Q: What surface does this minibinder cover on its target, the Streptomyces disulfide bond formation protein DsbA?

Target: MVLDVWCELQCPDCHAALDDLRALRERYGDRLDIRLRHFPLAKHKHAHAAAQAAEEAMEQGQGWPFVEAVLARTDELGTRGEKLLLDVAGELGLDSEELDTALIDGRHLLIVDADEAEGKAIGVSGTPTYVIGGERLDGGKSQEGLRARIEEIADRLLAERA

Starting binder: SDRFLRRMTPREMGGHQLFLLDEADELRAQRGEGVTAREIVVEALRRMGASLAPDRIDQVAETFRRQQERRRRQLREKRGEQ

Predicted structure:
């Protein structure tokens, strides 16, 4: 089953959500496909570039480690921009030259734009926003109880597939 | 037959954006600089054996056109020497 998470990498609330995403990944393993969906907020100057860099990191096989490392440094992303993205890529052992090229040639722009458009169409207005089992859960103001609700939906869906 | 083409979403098409960039270069070499973003997207879909809904072709083409313009500007600025 799929958990879609509309998120952007300059958002402190998305950083706060990482512990819950990690716990969900540990609890469900391969039975829950946690998908990052991009929703760069216009007020965050570097959010769109960070989303593109995250897609390149996904293609290089270290997408979530990259996302987590950038989210841990949101203030630094705000001041350093793409330089932080390249430094994080290097720290993780990614091909940072290829990631820089991906930011220049825009190879991931369509993915980011498509995720943002889909998010708007289903009523996403802030980050993080979760979708599982057709239910939208808004985490932008509070994370309280969201993991428990996600687990409830996930357990019900798994029981229906048995 | 074209009726058995795989239907794609804009997000799935975005996973092939390097293919779109290569297709753009190839078509411009063959047909000249007047080739439109829509023509590039349509030809790329044909070569992949895929389709998009008609209004999604225009959406993807418009995004691709804008991104090529920004890519050209970014390459000039990033490489800095002009």
């Amino acid at each position: 089953m799929v958990l879609d998470v509309w998120c952007e990498l300059q958002c402190p609330d998305c950083h706060a959500a990482l512990d819950d995403l990690r716990a969900l990944r540990e609890r469900y393993g391969d039975r829950l496909d946690i998908r990052l969906r991009h929703f760069p907020l216009a007020k965050h100057k570097h959010a769109h570039a960070a989303a593109q860099a995250a897609e390149e990191a996904m293609e290089q096989g270290q997408g979530w480690p990259f996302v987590e490392a950038v989210l841990a440094r949101t203030d630094e992303l705000g001041t350093r921009g793409e330089k932080l993205l390249l430094d994080v890529a290097g720290e993780l052992g990614l091909d940072s030259e290829e990631l820089d090229t991906a930011l220049i040639d825009g190879r991931h722009l369509l993915i980011v734009d498509a995720d943002e458009a889909e998010g708007k169409a289903i009523g996403v207005s802030g980050t993080p926003t979760y979708v599982i089992g057709g239910e939208r859960l808004d985490g932008g103001k509070s994370q309280e109880g969201l993991r428990a609700r996600i687990e409830e939906i996930a357990d019900r869906l798994l029981a229906e597939r048995a | 037959s074209d009726r058995f083409l795989r239907r794609m979403t804009p997000r799935e098409m975005g996973g092939h954006q390097l293919f779109l960039l290569d297709e753009a270069d190839e078509l411009r070499a063959q047909r000249g600089e007047g080739v439109t973003a829509r023509e590039i997207v349509v030809e790329a879909l044909r070569r992949m054996g895929a389709s998009l809904a008609p209004d999604r072709i225009d959406q993807v083409a418009e995004t691709f056109r804008r991104q090529q313009e920004r890519r050209r500007r970014q390459l000039r600025e990033k490489r800095g020497e002009q």

A: A mostly helical patch, rich in acidic and aliphatic side chains, which it meets with its first and third helices. All structures and binding outcomes here are computed rather than measured. Each candidate is compared with the parent, the best design so far.

Q: Binder P10, in helix 1, only grazes target A114. What is the verdict on P10K?

A: Strongly detrimental, by prediction. No reliable pose emerges, and so faint a contact doesn't explain why.

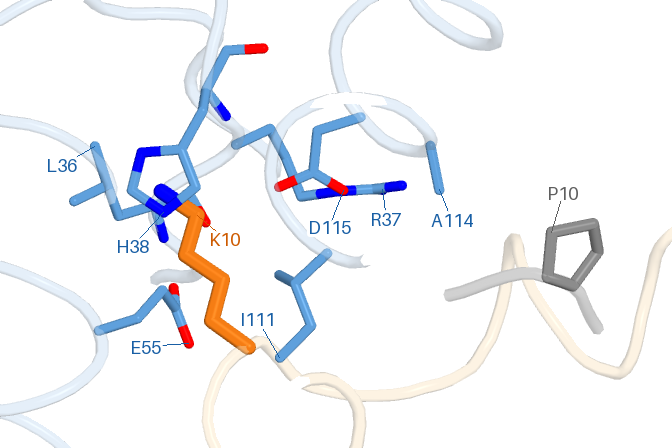
P10K laid onto the parent's pose near target R37, A114 and D115, with the old side chain gray, the new orange and target residues blue. These views use one predicted model apiece and draw its polar contacts as dashes; only those that persist from model to model count as bonds in the text.

Q: T63, in helix 3, rests against target L110 and D113. Where does T63S land relative to the parent?

A: Above it in the predictions, so it is carried forward. Serine hydrogen-bonds to target D113; losing the methyl group may let the hydroxyl turn toward that carboxylate.

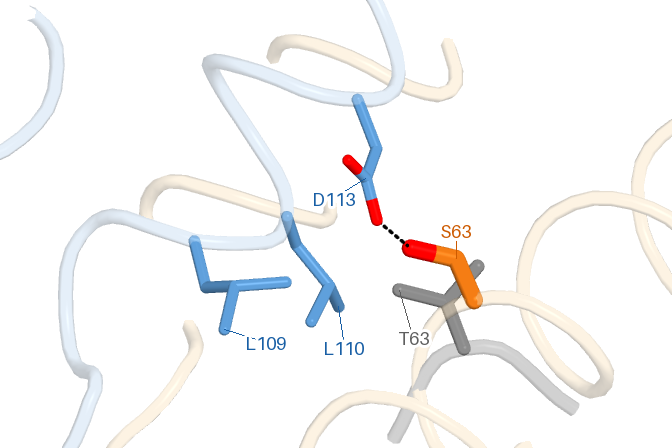
T63S beside target L109, L110 and D113.

Q: L21, in helix 1, has no consistent target contact. L21M: keep or toss?

A: Keep; predicted binding improves greatly. Methionine reaches target D105, and binder Q17 gains hydrogen bonding to the target backbone. The longer, flexible side chain probably spans a gap that leucine cannot.

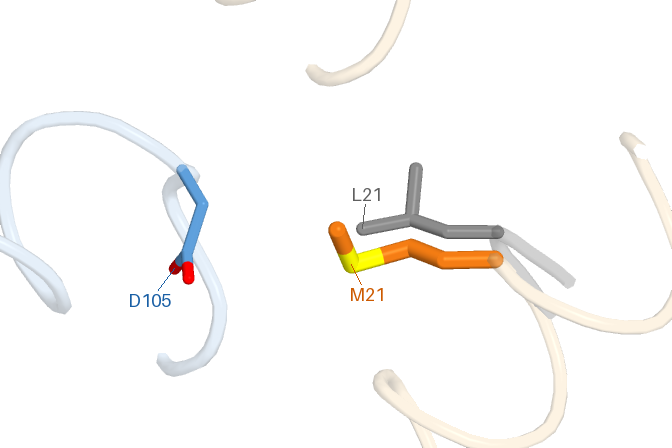
L21M beside target D105.

Q: Binder S63 now touches target L110 and hydrogen-bonds to D113. Is S63Y a stronger binder?

A: No, it is predicted to be much weaker. Tyrosine spreads across target L110, D113, A114 and A117 but loses the hydrogen bond. Its ring may be too bulky here.

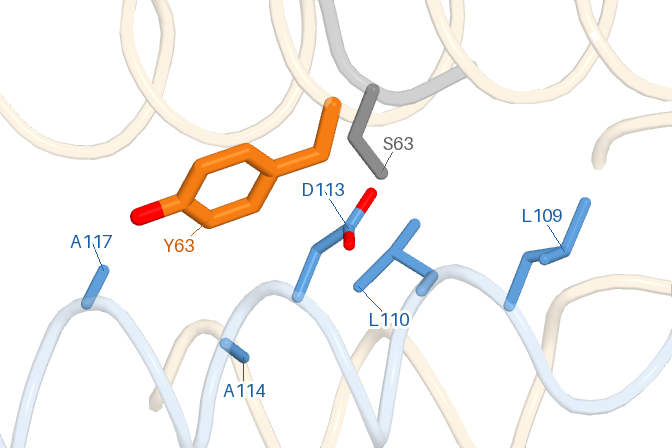
S63Y among target L110, D113, A114 and A117.

Q: Is the smaller substitution S63N an improvement at that same contact?

A: No, it is a large predicted step backward, with no dependable pose. The amide is polar, but presumably fits less well than a compact hydroxyl.

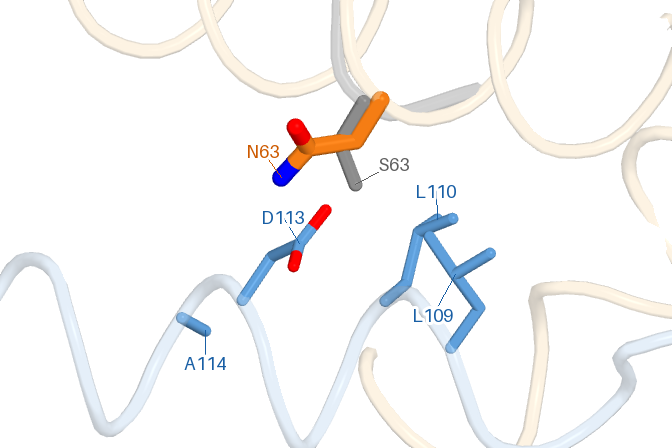
S63N laid onto the parent's pose near target L110 and D113.

Q: Q67, in helix 3, hydrogen-bonds to the target's D105 backbone and touches its G106 and L109. Suppose I claim Q67M binds better. Do you agree?

A: I disagree; modelled binding is far worse. Methionine lies against target L109 and L110, but the backbone bond disappears, as does binder M21's contact with target D105. The amide seems to help position the binder.

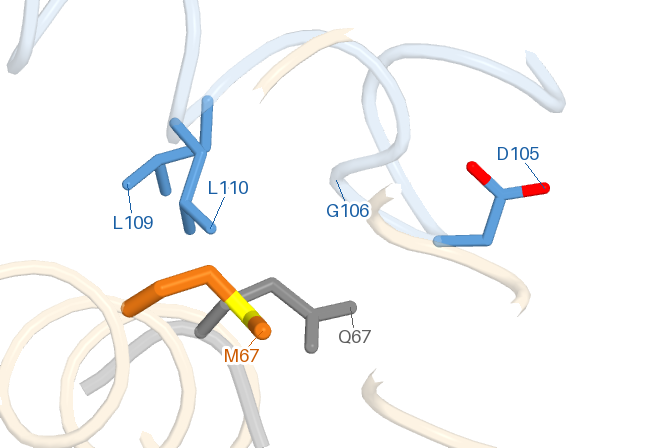
Q67M with target D105, G106, L109 and L110.

Q: Q17, in helix 1, hydrogen-bonds to the backbone of target G106, L109 and L110, and leans on its R107 and L110. Your verdict on Q17A?

A: Predicted to be beneficial, and it joins the parent. Alanine keeps only the contact with target R107, while binder Q67 now reaches target L110. The freed space may let the helices settle, outweighing the lost bonds.

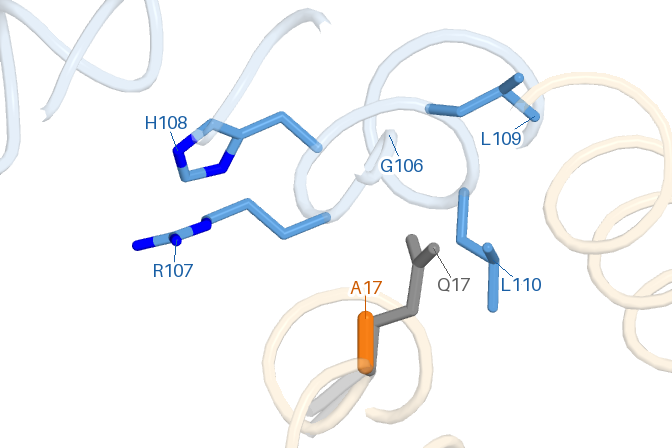
Q17A facing target G106, R107, L109 and L110.

Q: F64, in helix 3, sits against target L110. Where does F64I land?

A: Far below the parent in predicted binding. Isoleucine still touches that leucine, so the contacts leave this unexplained. Perhaps a flat ring fits better than a branched chain.

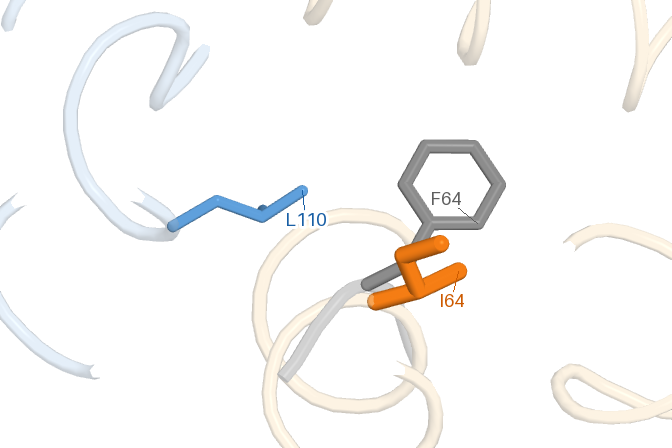
F64I beside target L110.

Q: R11, in helix 1, forms salt bridges with target E55 and D115 and touches I111, though it lies near the target's positive R37. Keep or toss R11V?

A: Toss; expected binding worsens sharply, and the binder cannot be placed with confidence. Valine cannot form salt bridges, which likely matter more than any repulsion it relieves.

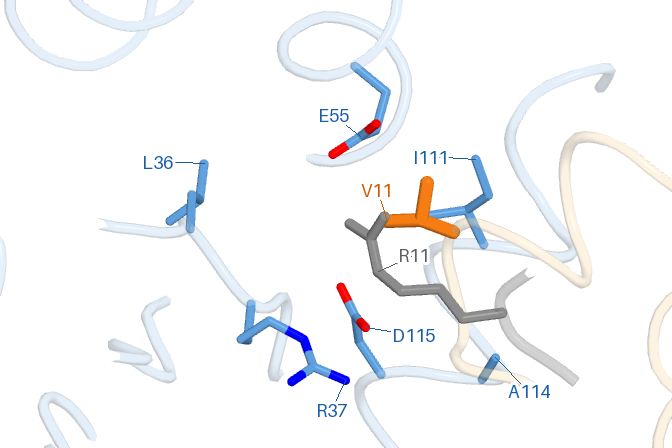
R11V laid onto the parent's pose near target R37, E55 and D115.

Q: R71, in helix 3, lies against target D105. Does R71V bind more strongly?

A: No, far more weakly by prediction, again without a trustworthy pose. Short, neutral valine probably lacks the reach and charge that suit this acidic spot.

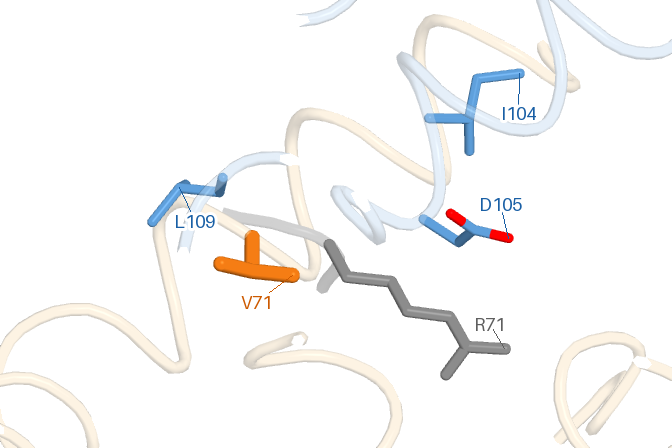
R71V laid onto the parent's pose near target I104, D105 and L109.

Q: Its neighbor R70 merely brushes target Q52, E82 and L109. Is R70W an improvement?

A: Yes, a predicted improvement, and this candidate becomes the parent. Tryptophan nestles against target H48, A49, Q52 and L109 and hydrogen-bonds to the L103 backbone. The indole appears to fill underused space, with its NH fixing the orientation.

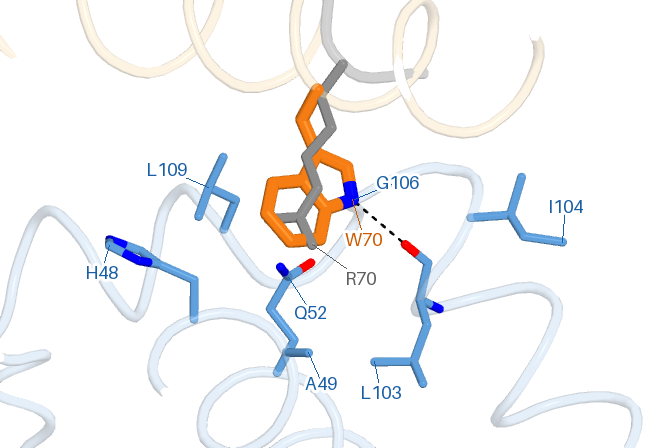
R70W among target H48, A49, Q52, L103 and L109.

Q: R66, in helix 3, forms a salt bridge with target D113. Claim: R66A binds better. Agree or disagree?

A: Disagree; computed binding is about equal, so arginine stays. Alanine only skims target L109 and D113, while binder K78 gains a salt bridge to target E82. The original bridge seems either dispensable or compensated.

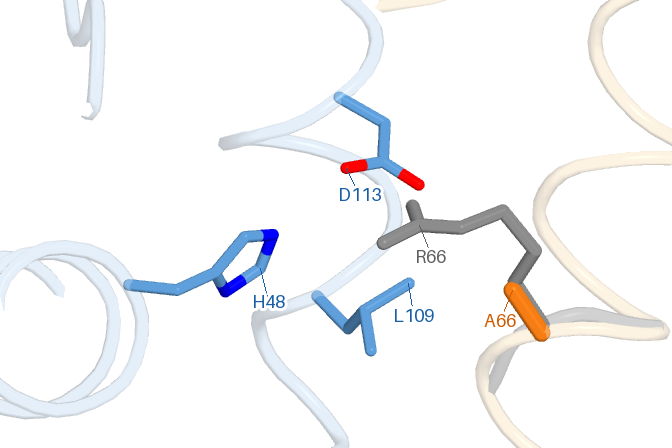
R66A near target H48, L109 and D113.

Q: Binder R11 still pairs with target E55 and D115, and touches its I111 and A114. What is the verdict on R11D?

A: Severely detrimental in the predictions. Aspartate loses both bridges and scarcely reaches target I111. The target's carboxylates probably repel it.

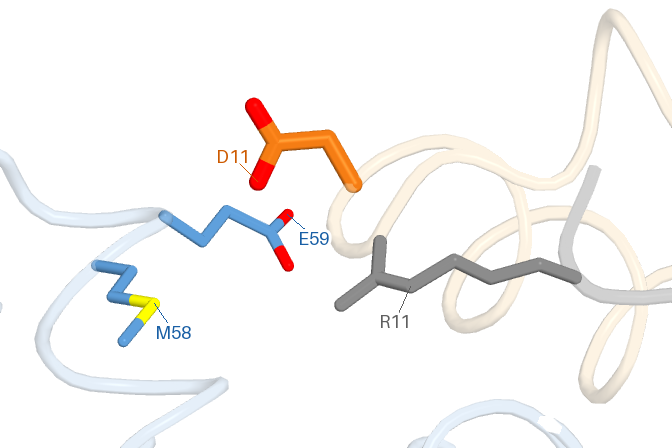
R11D, with the parent laid onto the new pose, near target M58 and E59.

Q: Binder S63 retains its hydrogen bond to target D113. Where does S63V land?

A: Below the parent, as modelled. Valine touches target L110 and D113, as threonine did, but its side chain cannot hydrogen-bond. This suggests the site prefers a small, unbranched residue with a hydroxyl.

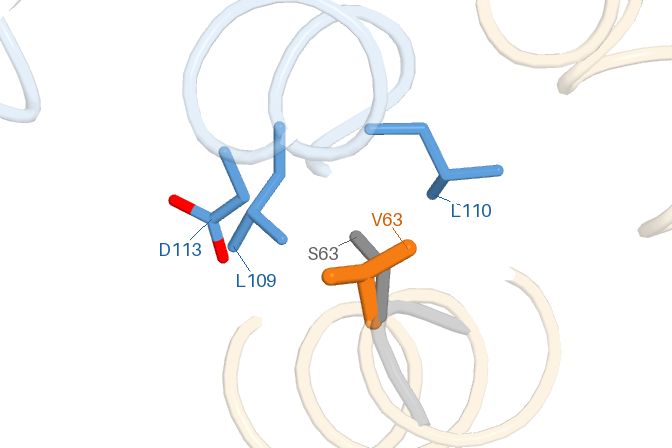
S63V beside target L109, L110 and D113.

Q: R66K replaces the binder arginine paired with target D113. Keep or toss?

A: Either; predicted binding is essentially unaffected, and the parent stands. Lysine preserves the salt bridge, but since alanine does about as well, that charge probably adds little overall.

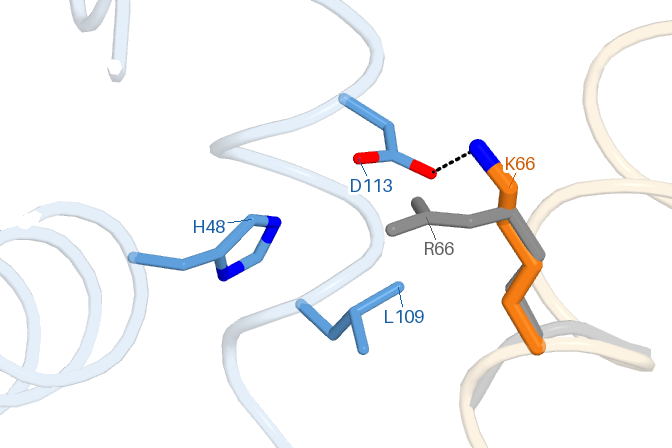
R66K near target H48, L109 and D113.

Q: R11M replaces the binder arginine bridging target E55 and D115. Is this candidate stronger?

A: No, it is expected to be much weaker. Methionine makes no lasting target contact, suggesting that length without positive charge is not enough.

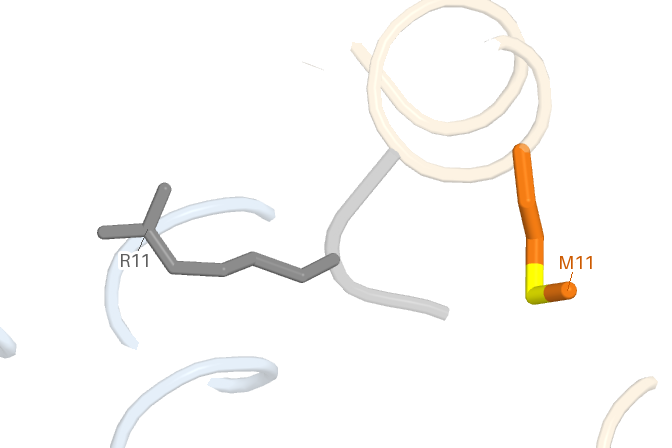
R11M, with the parent laid onto the new pose and no target residue close enough to draw.

Q: Is R11L, at the same acidic pair, an improvement?

A: No, it is a major predicted setback. The pose shifts and leucine finds no stable partner. As with the other substitutions here, the lost salt bridges are the likely cause.

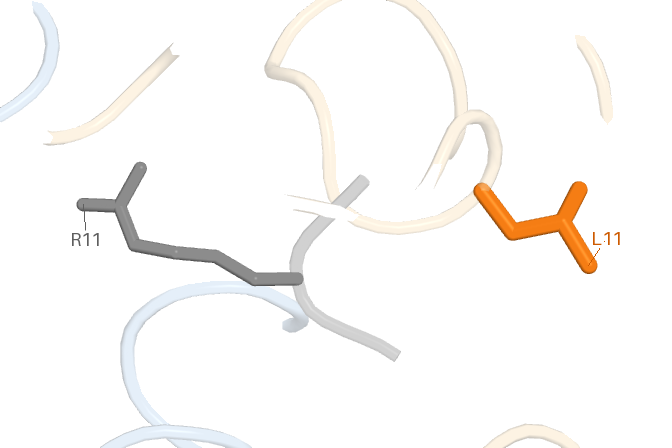
R11L, with the parent laid onto the new pose and no target residue near enough to show.

Q: Which design is best overall?

A: The one carrying Q17A+L21M+T63S+R70W. It is predicted to bind far better than the start, with a confidently modelled interface.

Its sequence: SDRFLRRMTPREMGGHALFLMDEADELRAQRGEGVTAREIVVEALRRMGASLAPDRIDQVAESFRRQQEWRRRQLREKRGEQ

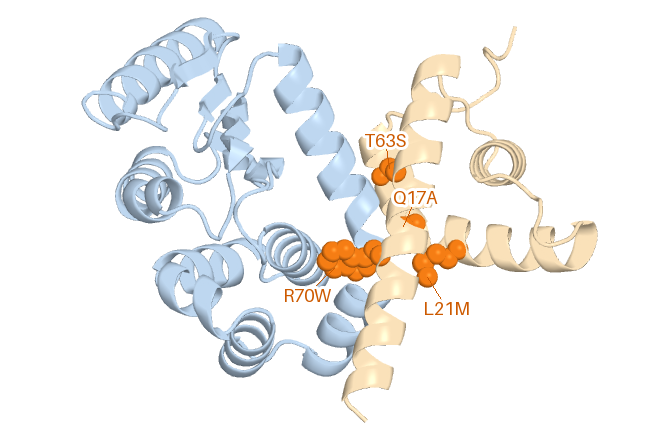
The whole final complex, with the target pale blue, the binder pale orange and the side chains of Q17A+L21M+T63S+R70W as orange spheres.

Q: So what does this target want from a binder?

A: On helix 1, the predictions favor arginine at 11 to pair with target E55 and D115, a small residue at 17 beside target R107, and methionine at 21 reaching target D105. They also prefer proline to lysine at 10.

On helix 3, they favor serine at 63 for target D113, phenylalanine at 64 against target L110, and glutamine at 67 and tryptophan at 70, which both combine close packing with a hydrogen bond to the target backbone. Arginine at 71 suits target D105, while position 66 tolerates alanine or lysine. Binder Q74, L75 and K78 gather around target I104, though no candidate tests them.

The predictions disfavor hydrophobic or acidic residues at 11, side chains larger than serine at 63, and aliphatic replacements at 64, 67 and 71. Fit appears to matter more than extra contact: tyrosine at 63 touches more of the target yet is predicted to bind worse, while alanine at 17 touches less and is predicted to bind better.